# Mutating an antibody Fv against a Rhodobacterales nuclease-like protein

The target is a Phage-Barnase-EndoU-ColicinE5/D-RelE like nuclease 3 domain-containing protein from Rhodobacterales, possibly just one domain of it.

Target sequence: MVRKFKFIDLYPGAAPVEAIYATLGIEMDAGNVKCSAPALSHAAKRHPDDVSVILPHLSDIISHPLYMGDDFRNPGKIELVGKIAGRTGAALVAVTVVLNANDGHYHVCSMYLITQSELDKKRDKGILKVTRI

Starting Fv: VH: DVQLQESGPSLVKPSQTLSLTCSVTGDSISKLSWSWIRKFPGNRLEYMGYVSSWGSAYYNPSLKSRISITRDTSKNQYYLDLNSVTTEDTATYYCANRYLHYWGQGTLVTVSA VL: DIVLTQSPATLSVTPGNSVSLSCRASQSVNLLLHWYQQKSHESPRLLIKFISESVSGIPSRFSGSGSGTDFTLSINSVETEDFGMYFCQQRTDRLTTFGGGTKLEIK

Binder residues carry H: or L: for the heavy or light chain, and target residues have no prefix. Numbering runs sequentially along each chain.

The site combines a helical patch (E18, Y21, A22), an acidic loop (E27, M28, D29) and further loop residues L99, R132 and I133. Initially, the heavy chain mainly covers the acidic loop, while the light chain meets the helix, R132 and I133.

Every structure and outcome here is computed, and none has been checked by experiment. Each round mutates the best design so far, called the incumbent.

## Round 1: H:N97K

Variant H:N97K shows a predicted gain in affinity. In CDR-H3, asparagine's hydrogen bond to target E27 becomes a lysine salt bridge. H:R98 also gains a salt bridge to D29, and H:L32 settles against that residue. Positive charge appears to suit this acidic loop, and the variant becomes the incumbent.

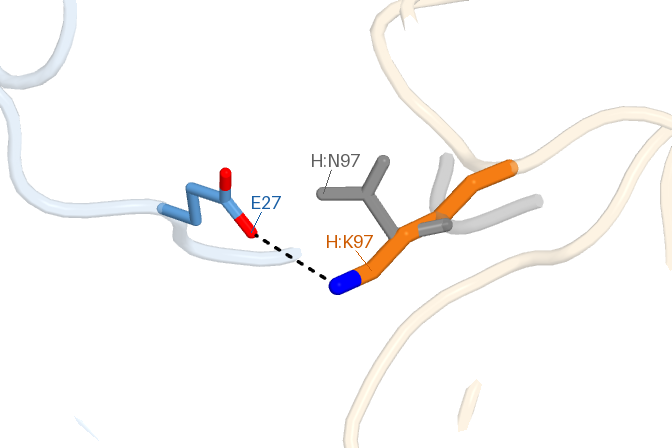
H:N97K beside target E27, with the old side chain gray, the new one orange and target residues blue. Only one of the repeated predictions is pictured each time, with dashes for its possible hydrogen bonds; the description keeps to bonds found in a majority of the models.

## Round 2: H:S52K

With H:S52K applied, predicted binding is reduced. The CDR-H2 serine only grazes D29, and lysine merely brushes D29 and A30, while the H:R98 salt bridge to D29 disappears. The longer side chain may disturb an existing charge pair without forming its own. The incumbent stays.

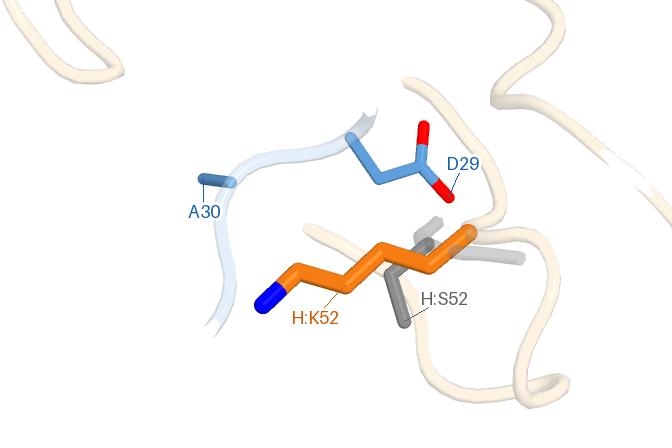
H:S52K with target D29 and A30.

## Round 3: L:E53K + L:T92R

If you make L:E53K + L:T92R, predicted binding drops sharply. The variant cannot be placed reliably on the target and is discarded. L:E53 in CDR-L2 had a salt bridge to R132, whereas L:T92 in CDR-L3 had no stable contact. Repulsion between lysine and R132 is plausible, but neither mutation is tested alone.

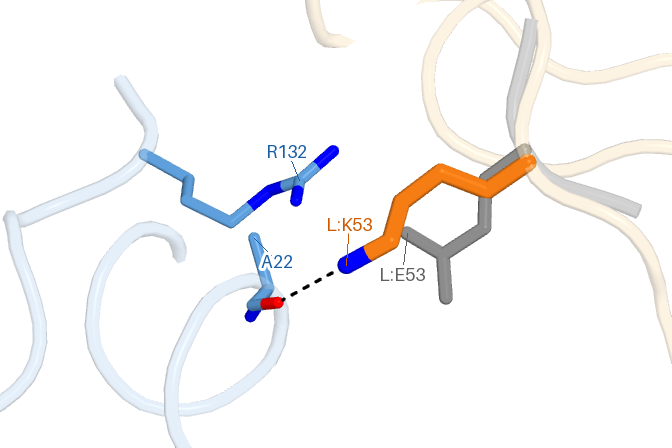
L:E53K with target A22 and R132.

## Round 4: L:L31N + L:D93G

Carrying L:L31N + L:D93G, the binder forms a modelled interaction that about matches the incumbent's. Asparagine in CDR-L1 rests against I133 as leucine did, and L:E53 adds close contact with R132. Position L:93 in CDR-L3 has no lasting contact either way. Neither original side chain seems essential here, but the incumbent is retained.

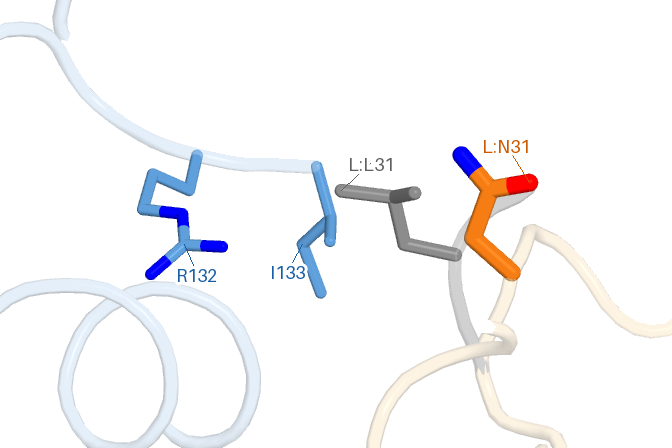
L:L31N with target R132 and I133.

## Round 5: H:S53R + L:K49V

Given H:S53R + L:K49V, the variant is expected to bind less well than the incumbent. It adopts a different pose. The CDR-H2 serine's hydrogen bonds to D29 give way to an arginine that leans on D29 and forms a salt bridge to E18. Framework position L:49 trades a glancing contact with Y21 for one with A101. The new bridge apparently cannot offset the rearrangement, and neither mutation is kept.

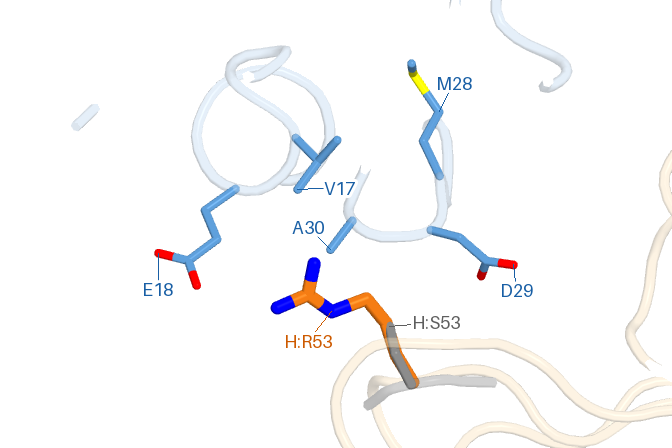
H:S53R with target V17, E18, M28, D29 and A30, the old binder laid onto the new pose.

## Round 6: L:L31R + L:F50N

L:L31R + L:F50N versus the incumbent: predicted to be much weaker. No trustworthy pose emerges, and the pair is dropped. L:L31 lay against I133, and L:F50 in CDR-L2 covered Y21, A22 and I133. Losing that aromatic cover could be costly, as could placing arginine near R132; this round cannot separate the two.

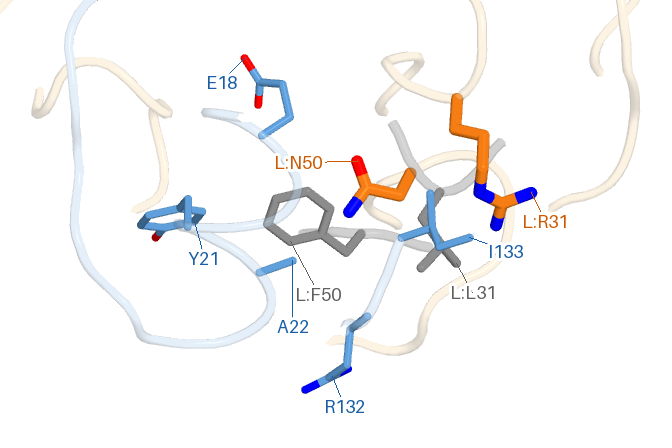
L:F50N and L:L31R with target E18, Y21, A22, R132 and I133.

## Round 7: L:R91N

Variant L:R91N shows a predicted loss in affinity. The CDR-L3 arginine formed a salt bridge with E18, which the shorter, neutral asparagine scarcely reaches. H:H101 also loses a hydrogen bond to E27, though L:L32 gains contact with I133. Leaving E18 without a positive partner probably contributes, and the incumbent stands.

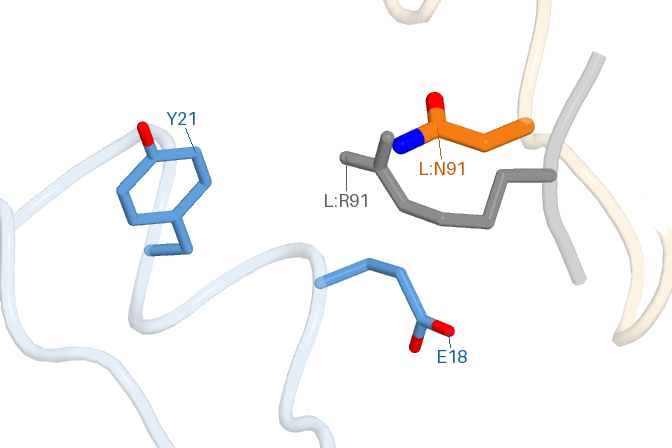
L:R91N with target E18 and Y21.

## Round 8: H:Y99R + L:R91P

With H:Y99R + L:R91P applied, predicted binding is greatly enhanced. The E18 salt bridge passes from L:R91 to H:R99 in CDR-H3, while L:P91 nestles against Y21. Like the tyrosine before it, H:R99 lies along Y21 and E27, but a backbone hydrogen bond to E27 replaces the bond to M28's backbone.

Elsewhere, H:H101 hydrogen-bonds to Y21 and H:K31 meets V98. H:K97 now touches E27 without a salt bridge, the H:R98 bridge to D29 is lost, and H:L32 leaves D29. The mutations may complement each other, one serving E18 and the other Y21, though neither can be credited alone. Both enter the incumbent.

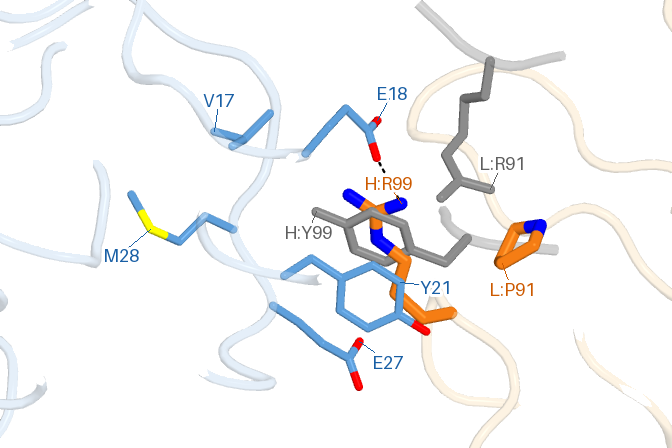
H:Y99R and L:R91P with target V17, E18, Y21, E27 and M28.

## Round 9: H:W54R + H:R98K

If you make H:W54R + H:R98K, predicted binding goes up. The CDR-H2 tryptophan has no persistent contact by now, whereas arginine lies against L99 and G104 and hydrogen-bonds to the G104 backbone. In CDR-H3, H:R98 only skimmed E27; lysine contacts M28 and restores a salt bridge to D29. Either may help, and both are carried forward.

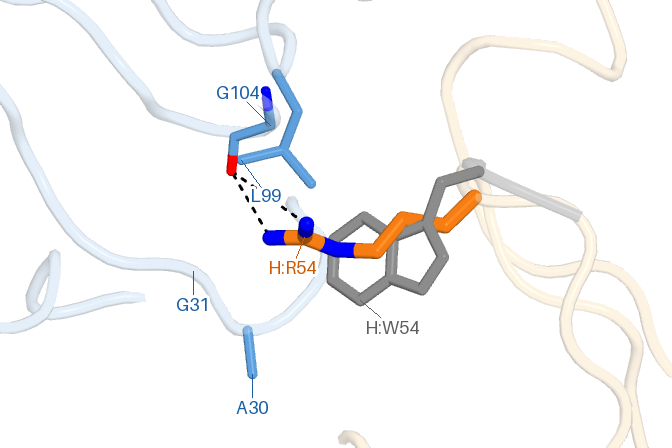
H:W54R with target A30, G31, L99 and G104.

## Round 10: H:L32F + L:L32I

Carrying H:L32F + L:L32I, the binder forms a weaker modelled interaction than the incumbent. In CDR-H1, leucine fitted against E27 and M28, but phenylalanine only grazes E27 and D29. In CDR-L1, isoleucine keeps Y21 and loses E18. H:K98 also lets go of M28 and D29. All these side chains are hydrophobic, so shape probably matters. Both leucines stay.

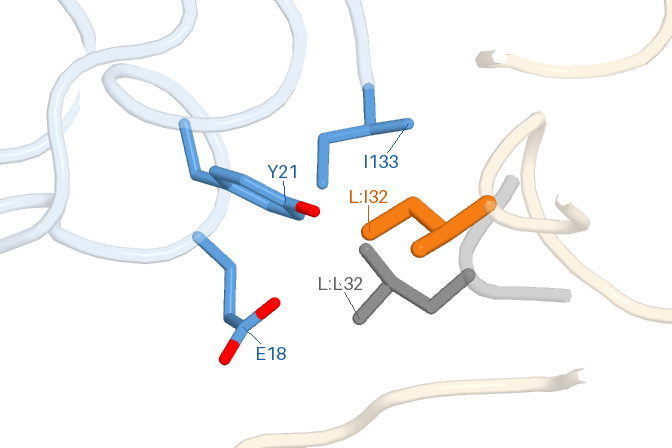
L:L32I with target E18, Y21 and I133.

## Round 11: H:S33H

Given H:S33H, the variant is expected to bind far less well than the incumbent. Its pose is too uncertain to interpret. The CDR-H1 serine hydrogen-bonds to D29 through both backbone and side chain, and a bulky histidine ring likely cannot fit that close arrangement. Serine is retained.

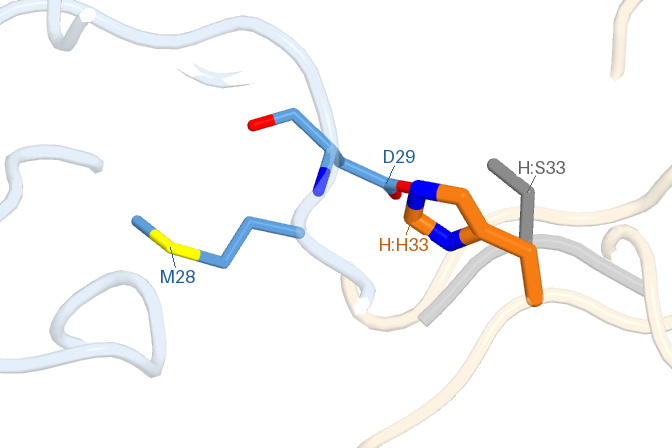
H:S33H with target M28 and D29, the variant laid onto the earlier design's pose.

## Round 12: L:P91D

L:P91D versus the incumbent: predicted to be much weaker. Aspartate replaces proline's snug contact with Y21 by a hydrogen bond. Meanwhile, H:L32 loses M28, and H:K98 loses both M28 and its D29 salt bridge. A negative charge near E18 may unsettle the wider interface, so one new hydrogen bond is poor compensation. Proline stays.

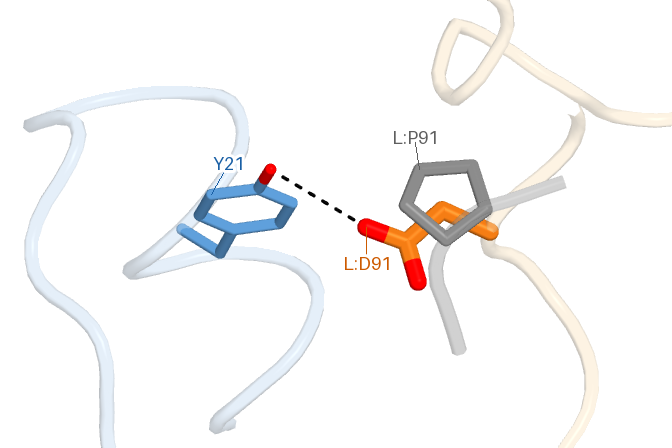
L:P91D with target Y21.

## Round 13: H:R54K

Variant H:R54K shows essentially no change in predicted affinity. Lysine still lies against L99 but loses the contact and backbone hydrogen bond with G104. That bond therefore seems dispensable. The incumbent keeps arginine.

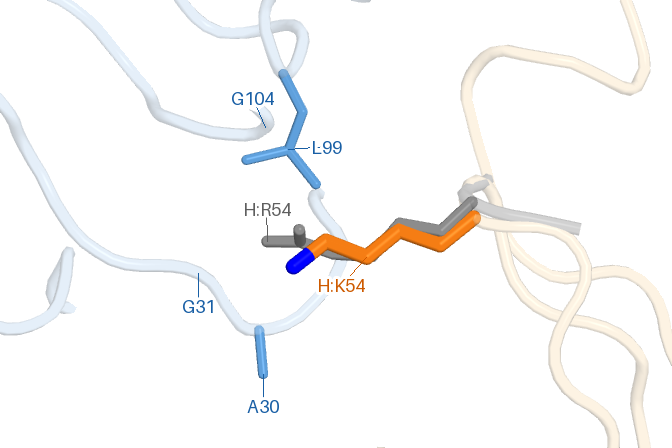
H:R54K with target A30, G31, L99 and G104.

## Round 14: H:S52T + H:R54K

With H:S52T + H:R54K applied, predicted binding is roughly maintained. Threonine brushes D29 just as serine did, and lysine touches L99 and G104 without the hydrogen bond. Since H:R54K alone is about neutral, threonine appears tolerated too, unlike the long lysine at H:52 in round 2. The incumbent is unchanged.

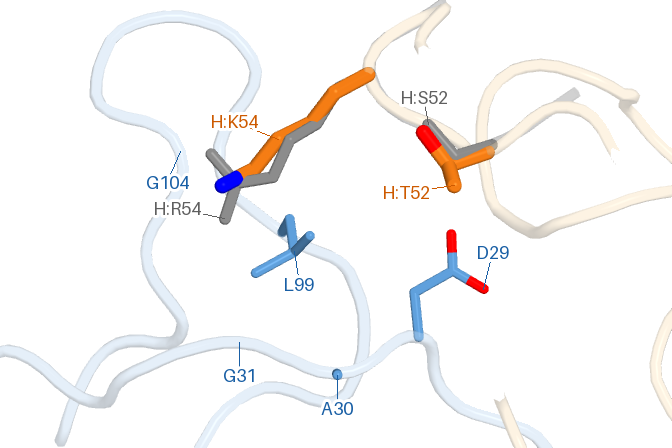
H:R54K and H:S52T with target D29, A30, G31, L99 and G104.

## Round 15: H:K98R + L:P91S

If you make H:K98R + L:P91S, predicted binding falls steeply. Arginine holds no stable contact where lysine engaged M28 and D29, and serine gives up Y21 for a faint touch of E18. H:K97 regains its E27 salt bridge, but H:R99 loses its backbone bond to E27, L:N30 leaves I133 and L:L31 leaves R132. Either mutation could drive this loosening, and neither is kept.

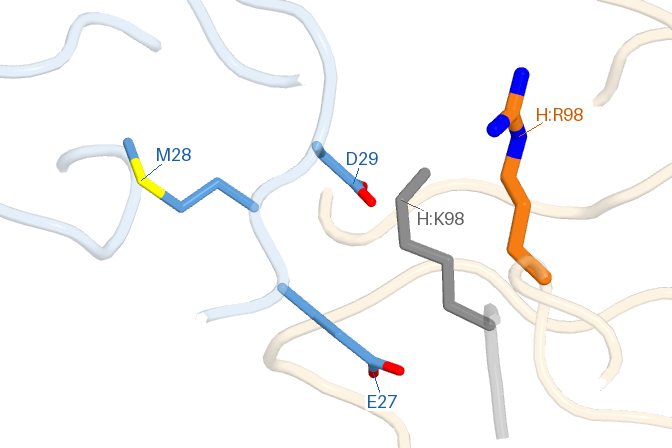
H:K98R with target E27, M28 and D29.

## The resulting design

The best design comes from round 9 and carries H:W54R + H:N97K + H:R98K + H:Y99R + L:R91P. It is predicted to bind far better than the start, with a confidently modelled interface.

Final Fv: VH: DVQLQESGPSLVKPSQTLSLTCSVTGDSISKLSWSWIRKFPGNRLEYMGYVSSRGSAYYNPSLKSRISITRDTSKNQYYLDLNSVTTEDTATYYCAKKRLHYWGQGTLVTVSA VL: DIVLTQSPATLSVTPGNSVSLSCRASQSVNLLLHWYQQKSHESPRLLIKFISESVSGIPSRFSGSGSGTDFTLSINSVETEDFGMYFCQQPTDRLTTFGGGTKLEIK

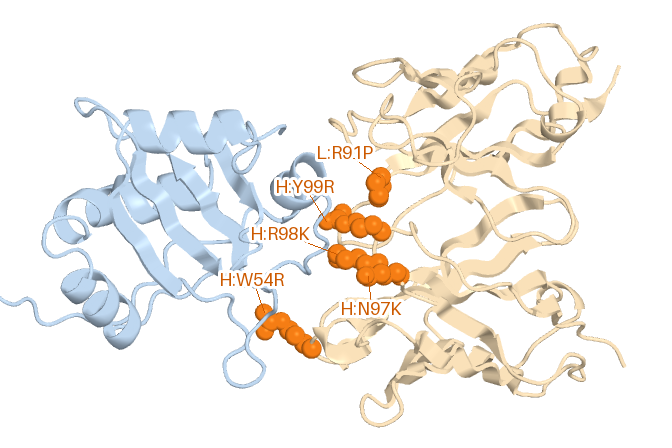
The whole final complex, with the target pale blue, the binder pale orange and side chains that differ from the start as orange spheres.

## What this target wants from a binder

The predictions favor a basic CDR-H3 facing the acidic residues: H:K97 against E27, H:K98 paired with D29, and H:R99 paired with E18. They also favor small hydrogen-bonding serines at H:33 and H:53 beside D29, and a small residue at H:52.

Around Y21 and A22, the favored surface is largely nonpolar, with L:P91, L:L32 and L:F50, supplemented by hydrogen bonds to Y21 from H:H101 and L:H34. H:L32 fits against E27 and M28, and acidic L:E53 complements R132. The edge is more forgiving: H:54 accepts arginine or lysine beside L99, and L:L31N + L:D93G is tolerated in an earlier design.

The predictions argue against crowding D29, putting an acid at L:91, or leaving E18 without a positive partner. Changes to L:F50, L:E53 and the leucines at position 32 also call for caution, although these are tested only in pairs. Added positive charge seems useful only where it fits without displacing the contacts already there.